Reading a nanobody interface on a transcobalamin-like domain, one replacement at a time

The target is a transcobalamin-like C-terminal domain-containing protein from a Thermoprotei archaeon, and the sequence used here may be only one domain of it. The binder is a nanobody of 117 residues, a single antibody domain that usually meets its target through three loops, CDR1, CDR2 and CDR3. No measured affinities support anything below: the structures and the binding outcomes alike are computed predictions.

Target sequence: MSKVDLWRLLAVIATCWAIATSSLAIHYYTVSSIHPAPSAELGKVVLIVDYGNGTFHLYNVTAHLPTTLFNLTLNVAEVHYQVYSGLGVFVTSINGVANNPVENKYWTWWYWDGEQWVEGPVGAGQFELKGGEVVCWYYSRFDPATWVSEKPSSKIISVGMASPQEGSAG

Starting nanobody sequence: QVQLQESGGGLVQAGGSLRLSCAASGSISIFAIMGWYRQAPGKQRELVAVIQDDITHYADSVKGRFTISRDNAKNTVYLQMDSLRPEDTAVYYCNARRPSRLRDGYWGQGTQVTVSS

Computed backbone of the complex, before any changes:
Amino acid sequence: MSKVDLWRLLAVIATCWAIATSSLAIHYYTVSSIHPAPSAELGKVVLIVDYGNGTFHLYNVTAHLPTTLFNLTLNVAEVHYQVYSGLGVFVTSINGVANNPVENKYWTWWYWDGEQWVEGPVGAGQFELKGGEVVCWYYSRFDPATWVSEKPSSKIISVGMASPQEGSAG
Amino acid sequence: QVQLQESGGGLVQAGGSLRLSCAASGSISIFAIMGWYRQAPGKQRELVAVIQDDITHYADSVKGRFTISRDNAKNTVYLQMDSLRPEDTAVYYCNARRPSRLRDGYWGQGTQVTVSS
Repeated sequence: MSKVDLWRLLAVIATCWAIATSSLAIHYYTVSSIHPAPSAELGKVVLIVDYGNGTFHLYNVTAHLPTTLFNLTLNVAEVHYQVYSGLGVFVTSINGVANNPVENKYWTWWYWDGEQWVEGPVGAGQFELKGGEVVCWYYSRFDPATWVSEKPSSKIISVGMASPQEGSAG
Repeated sequence: QVQLQESGGGLVQAGGSLRLSCAASGSISIFAIMGWYRQAPGKQRELVAVIQDDITHYADSVKGRFTISRDNAKNTVYLQMDSLRPEDTAVYYCNARRPSRLRDGYWGQGTQVTVSS
């Protein structure tokens, strides 16, 4: 095979590769444009603010998800908080009800697992909501000797499931 | 793991002063809430003072006599106890809570404070 024939063959191979890769890239771009990657969509979360005294607010929240529990809470309630470097957000007040260290009452958050309230495993600024969650901010009293805190009543979830309240915070 | 060590307890005459210290050691953690509790014999443990960031809270029985402060660089909380009374006699416990998980609170082993008349 002559040197000229080799260069022609290499040029043909390179051209075929360029066409094939360009065609694949155009196909991917076209498919992505027709069937775009899923974007953040509107989803629903039930967010409850339970003041621990028999009163609560229940919000059926429609929002662009995913978002953090903290961000969602800011959209429906008046929230005071502190930022701790490396540890995230500590909520100190919701709707004018502040943490009360003298009575060992603090804001905690919980999610409904289908059977019971489970205490949030991370801070609200680190918990991602994807839609369909039922979450509760609960003004919990802690036992000063045992660190056991009260958890929300399951009765609230029965009201929310049987007759969901329409309404934003308002 | 986190360990809390109290110090500064002891025997003091009524009207005297003591300063309690509680240093956190082990895995470094920033605590949202640090405080002091006390338990006298036959009584329930009760809050004495707590500091949440720069905001302080005191039990009514100690307001004006006790001062809580903290040194974040040393991960240490202090309780200055002035004008001590015999009814302040108790074991004093240090407490610290993390901001992300309040149930992840820590207790010291306690230090005895005895106020003689």

Residues are numbered sequentially along each chain, not by an antibody scheme. In this nanobody, Ile30 to Met34 lie in CDR1, Gln52 to Tyr58 in CDR2, and Asn95 to Arg103 in CDR3. The starting design has no reliably predicted placement on the target, so at first we cannot say which residues touch what. Each step below is compared with the parent sequence, meaning the best design so far.

The first step is H57R, in CDR2. What His57 touches is unknown, because the parent sequence has no dependable pose. The replacement swaps an aromatic ring that is at most partly charged for a longer side chain with a full positive charge. The variant is predicted to bind more weakly, so His57 stays. Its pose is no clearer, and the added length and charge are only a possible reason.

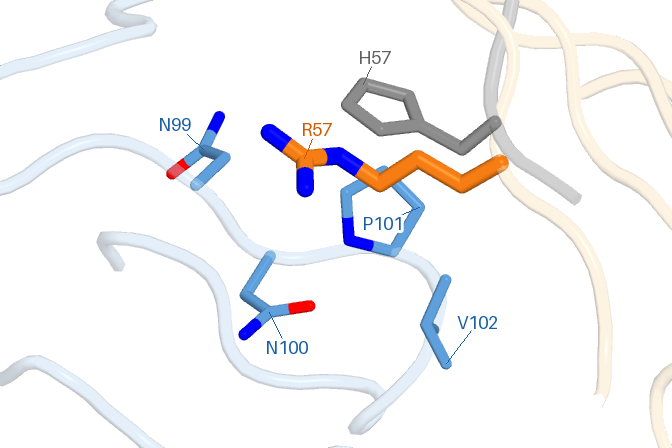
Close-up of H57R, with the old side chain in gray, the new one in orange and the target's Asn99, Asn100, Pro101 and Val102 in blue. Each close-up shows one of several predicted models, with close polar atoms joined by dashes; the text counts only contacts that most of the models share.

The second step combines F31V in CDR1 with N95D and R101P in CDR3. Together they trim an aromatic ring, add a negative charge, and exchange a flexible, positively charged side chain for rigid proline. The old contacts are again unknown. Predicted affinity is lower, and the parent sequence is kept. With three replacements made at once and no reliable pose, the loss cannot be assigned to any one of them.

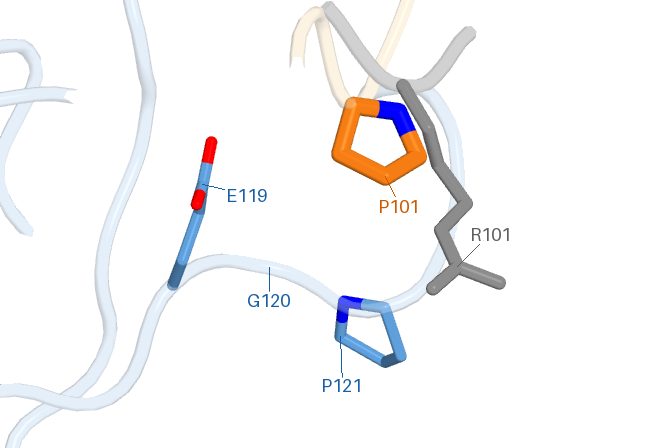
Close-up of R101P, one of this step's three replacements, with the target's Glu119, Gly120 and Pro121.

Next comes I33Y, in CDR1. Ile33 is a compact, branched, greasy residue whose contacts are still unresolved; tyrosine brings a larger ring and a hydroxyl group. This replacement is predicted to weaken binding and is not carried forward. Tyrosine may simply be too bulky here, though no dependable contacts exist to confirm it.

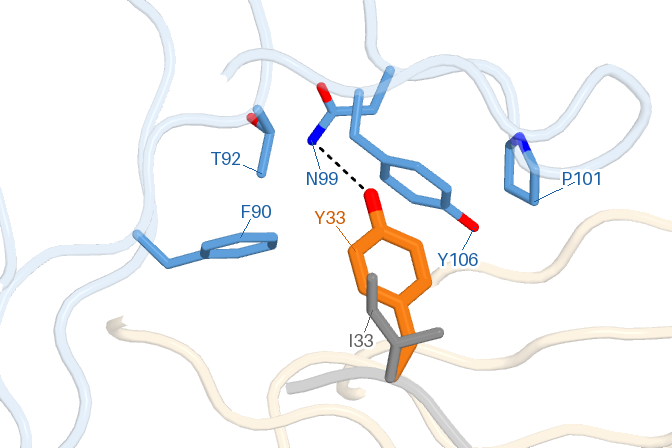
Close-up of I33Y, with the target's Phe90, Thr92, Asn99, Pro101 and Tyr106.

The fourth step, D53R, reverses a charge in CDR2, from a short negative side chain to a long positive one. Asp53 has no assigned partner on the target. The outcome is weaker predicted binding, and Asp53 remains. Since the variant's placement is also uncertain, the contacts offer no explanation.

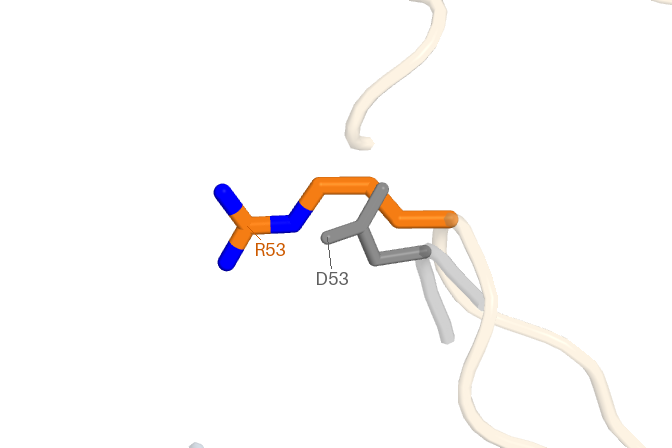
Close-up of D53R, with the old binder laid onto the new pose and no target residue near enough to be drawn.

In CDR3, the fifth step makes the replacement L102F. Both side chains are hydrophobic, but phenylalanine is larger and carries a flat ring. The surroundings of Leu102 are not yet known. The variant is predicted to bind more weakly than the parent sequence, which stands. Greasiness alone is evidently not enough in the prediction, and size or shape may matter.

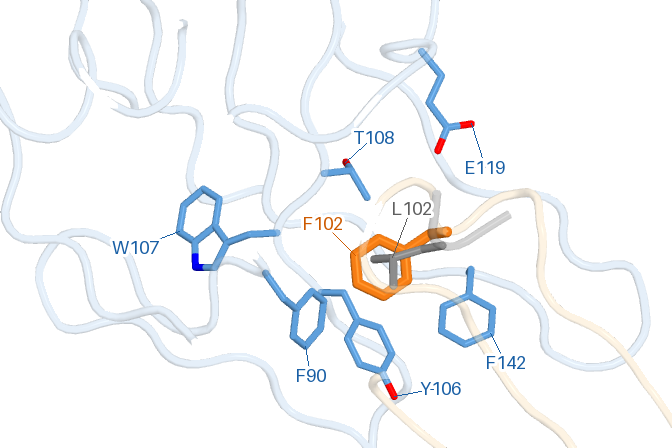
Close-up of L102F, with the target's Phe90, Tyr106, Trp107, Thr108, Glu119 and Phe142.

The sixth step joins I33M in CDR1 with S100N and L102N in CDR3. Methionine is a flexible, unbranched hydrophobic residue, while asparagine is polar and replaces both a small serine and a greasy leucine. None of the three old residues has a known contact. Predicted affinity is lower and the set is dropped. Loss of leucine's hydrophobic character could contribute, but this combination does not isolate it.

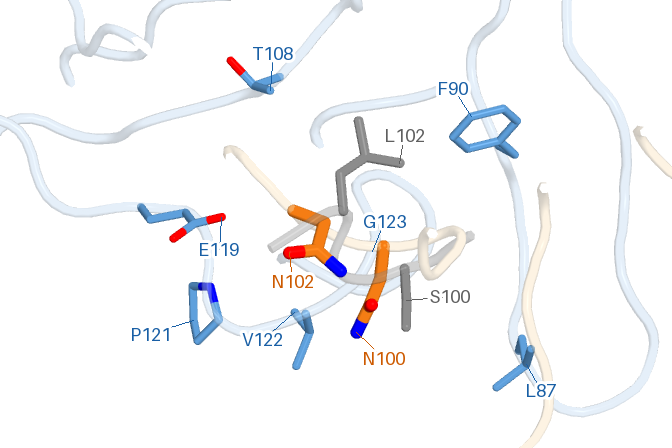
Close-up of L102N and S100N, with the target's Leu87, Phe90, Thr108, Glu119, Pro121, Val122 and Gly123.

The seventh step returns to CDR2 with D53G, which removes the side chain and its negative charge. Asp53 still has no readable contact. This time the replacement is predicted to strengthen binding, and it becomes part of the parent sequence. The binder can now be placed, with Gly53 lying lightly near the target's Gln82 and Tyr84. Arginine and aspartate both rank below glycine, so a charged side chain may be unwelcome at this spot.

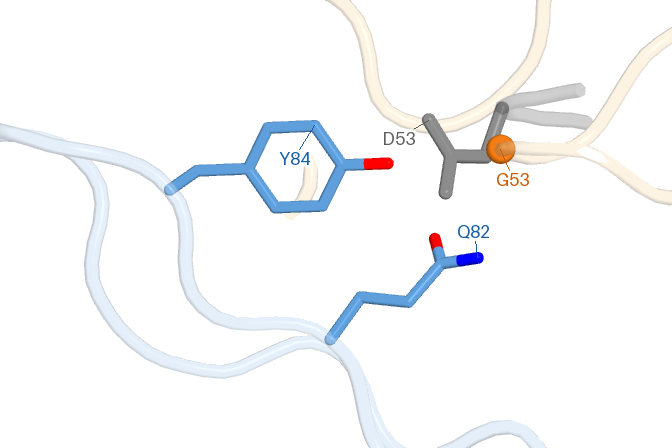
Close-up of D53G, with the target's Gln82 and Tyr84.

With a pose to read, the eighth step is I33A. In the parent sequence Ile33 rests against the target's Phe90 and Tyr106, two aromatic residues; alanine keeps only a stub of that side chain. The variant is predicted to bind far more weakly, and Ile33 is retained. The reliable placement disappears too. A likely reason is that alanine is too small to cover those rings.

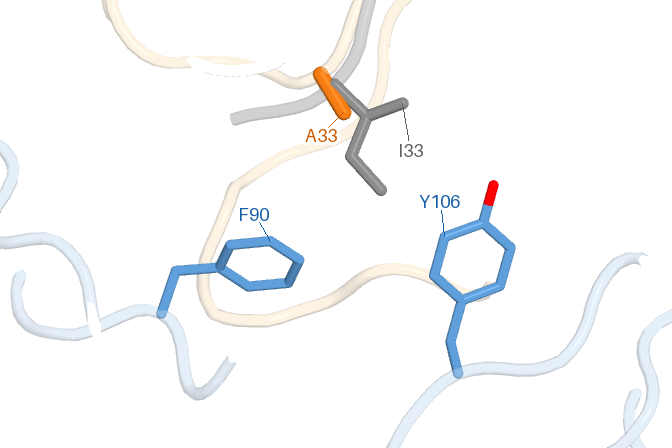
Close-up of I33A, with the variant laid onto the earlier design's pose beside the target's Phe90 and Tyr106.

The ninth step tests F31V on its own. Phe31, in CDR1, makes only slight contact with the target's Tyr84, and valine is smaller and not aromatic. Predicted affinity is lower, so Phe31 stays. The variant loses its dependable pose, which leaves no new contacts to compare; the missing aromatic surface is a plausible cause.

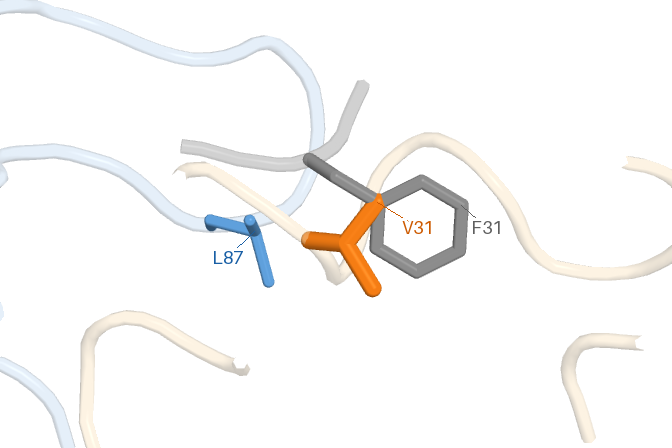
Close-up of F31V, with the target's Leu87.

The tenth step is L102Y. Leu102 of CDR3 nestles among the target's Phe90, Tyr106 and Phe142, and tyrosine would put a larger, partly polar ring there. Binding is predicted to be far weaker, and the parent sequence is unchanged. No reliable pose remains. Phenylalanine also ranked below leucine here, which suggests that this greasy pocket has little room for a ring.

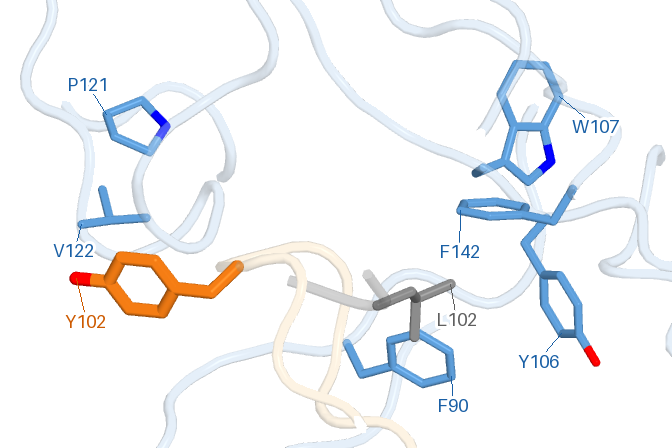
Close-up of L102Y, with the variant laid onto the earlier design's pose near the target's Phe90, Tyr106, Trp107, Pro121, Val122 and Phe142.

The eleventh step, I30S, places a small polar residue in CDR1 where Ile30 leans on the target's Tyr84. The variant is predicted to bind more tightly and becomes the new parent sequence. Ser30 makes only slight contact with Tyr84 and Leu87, so the gain does not come from a visibly larger contact, and the listed contacts do not explain it.

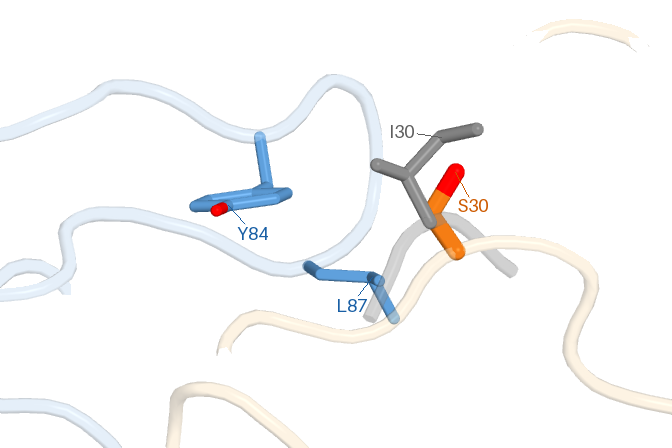
Close-up of I30S, with the target's Tyr84 and Leu87.

The twelfth step combines Q52E in CDR2 with S100E and R103S in CDR3. Beforehand, Gln52 lies against the target's Phe90, Ser100 sits lightly by Val122 and Gly123, and Arg103 forms a salt bridge with Glu119. Predicted affinity is higher, and all three replacements are carried forward. Glu52 keeps Phe90 and gains a hydrogen bond to Asn99; Glu100 adds a light touch on Leu87; Ser103 exchanges the salt bridge for a hydrogen bond to Glu119. Elsewhere, the binder's Tyr37 now meets Trp147 and its Arg101 meets Glu119. The new bond to Asn99 may help, but the three effects cannot be separated.

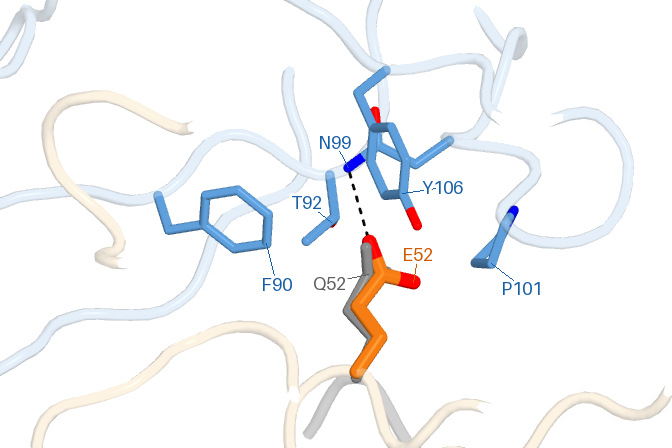
Close-up of Q52E, with the target's Phe90, Thr92, Asn99, Pro101 and Tyr106.

The thirteenth step is M34V, at the end of CDR1. Met34 has no steady contact with the target, and valine is shorter and branched. The replacement is predicted to strengthen binding and is kept. Val34 does not touch the target either. Nearby changes are mixed: the binder's Glu52 now reaches Pro101, while Tyr37 loses a hydrogen bond to Asn104. Any benefit is therefore probably indirect, perhaps through packing within the nanobody.

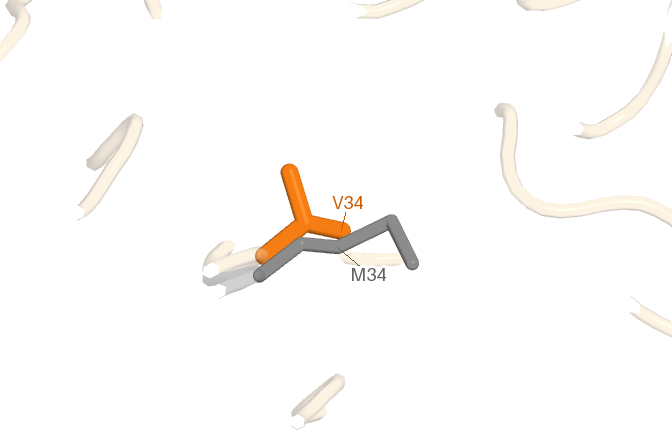
Close-up of M34V, where no target residue is near enough to be drawn.

The fourteenth step revisits a familiar position with I33V, a trim of one carbon that preserves the branched, greasy character. Ile33 still rests against the target's Phe90 and Tyr106. The variant is predicted to bind more tightly, and Val33 enters the parent sequence. Its contacts with the same two residues are actually lighter, so contact alone does not account for the gain. Valine may fit the space better, being smaller than isoleucine yet fuller than alanine.

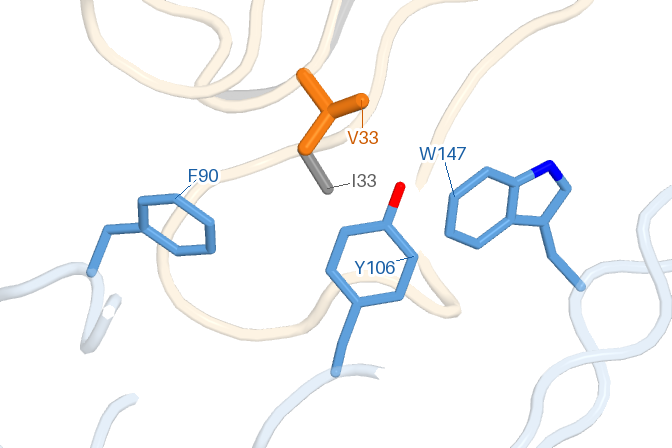
Close-up of I33V, with the target's Phe90, Tyr106 and Trp147.

The fifteenth step, E52R, reverses the charge at a CDR2 position that touches the target's Phe90 and Pro101 and hydrogen-bonds to Asn99. Predicted affinity is much lower, and Glu52 stays. The whole pose shifts, and Arg52 instead forms a salt bridge with Glu119. That one attraction between opposite charges apparently does not make up for the arrangement that is lost.

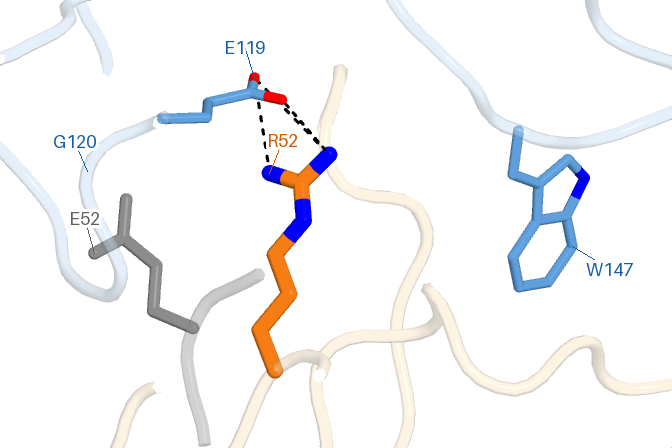
Close-up of E52R, with the old binder laid onto the new pose near the target's Glu119, Gly120 and Trp147.

The sixteenth step is N95S, at the start of CDR3, where Asn95 lightly touches the target's Trp147. Serine is also polar but shorter. The variant is predicted to bind more weakly and is set aside. Ser95 no longer reaches the target steadily. Val33 and Arg97 pick up contacts with Tyr106, and Arg97 also meets Phe142, but Arg45 leaves Ala145, Arg101 leaves Glu119, and Asp54 loses a hydrogen bond to Gln82. The shorter side chain may be what loosens this region.

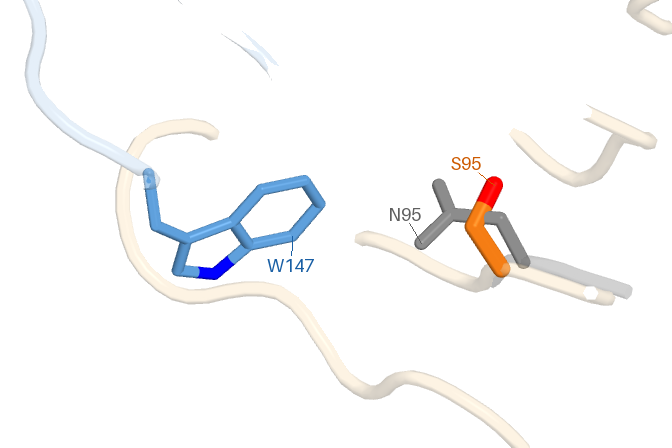
Close-up of N95S, with the target's Trp147.

The seventeenth step is Y58W, which enlarges an aromatic side chain in CDR2. Tyr58 only grazes the target's Val102. Predicted affinity is essentially unchanged, so the parent sequence stands. Trp58 makes the same slight contact, which fits a position where the extra ring area finds little to cover.

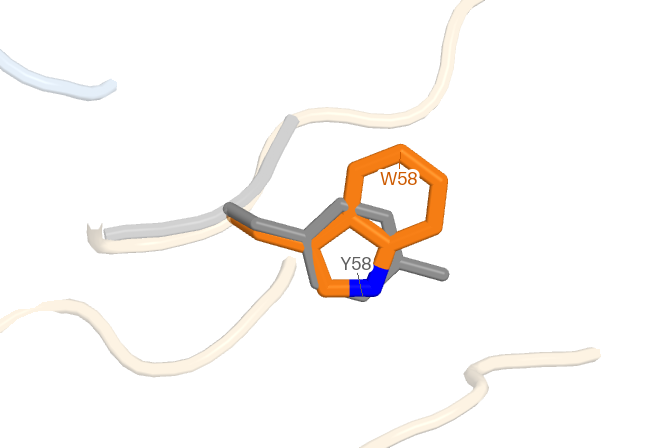
Close-up of Y58W, where no target residue is near enough to be drawn.

The best design overall is the one reached with I33V. It differs from the start by I30S + I33V + M34V + Q52E + D53G + S100E + R103S, is predicted to bind far more tightly, and has a confidently predicted interface.

Final nanobody sequence: QVQLQESGGGLVQAGGSLRLSCAASGSISSFAVVGWYRQAPGKQRELVAVIEGDITHYADSVKGRFTISRDNAKNTVYLQMDSLRPEDTAVYYCNARRPERLSDGYWGQGTQVTVSS

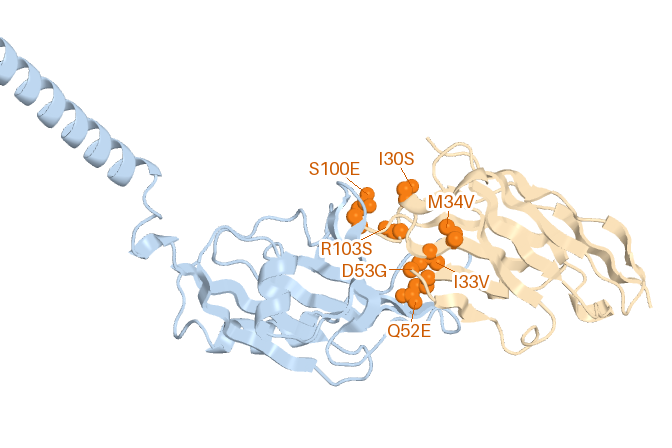
The whole final complex, with the target in pale blue, the binder in pale orange and the side chains that differ from the start as orange spheres.

What does this target want from a binder? The predictions favor a greasy center framed by polar contacts. Leu102 is the centerpiece, set among the target's Phe90, Tyr106, Phe142 and Trp147. Both aromatic replacements there are predicted to hurt, and asparagine appears only in a losing combination. Position 33 favors a mid-sized, branched hydrophobic residue: valine ranks above isoleucine, while alanine is too small and tyrosine probably too large.

Around that center, position 52 favors glutamate, which bonds to Asn99 and lies against Phe90 and Pro101. Arginine there is strongly disfavored, though glutamate's own gain over glutamine came alongside other changes. Position 53 favors glycine over either charge. Phe31 and Asn95 are best left alone, as is His57 on the evidence of one arginine trial. Serine suits position 30, and valine suits position 34 without touching the target.

On the framework side, Tyr37, Arg45 and Trp107 cover the target's Pro144, Ala145 and Trp147, but no step tests them. Glu100, Arg101 and Ser103 line the edge near Gly123 and Glu119; their individual worth remains open, since they changed only in combinations. The main things to avoid are large rings at position 102, an undersized residue at 33, and positive charge at 52 or 53.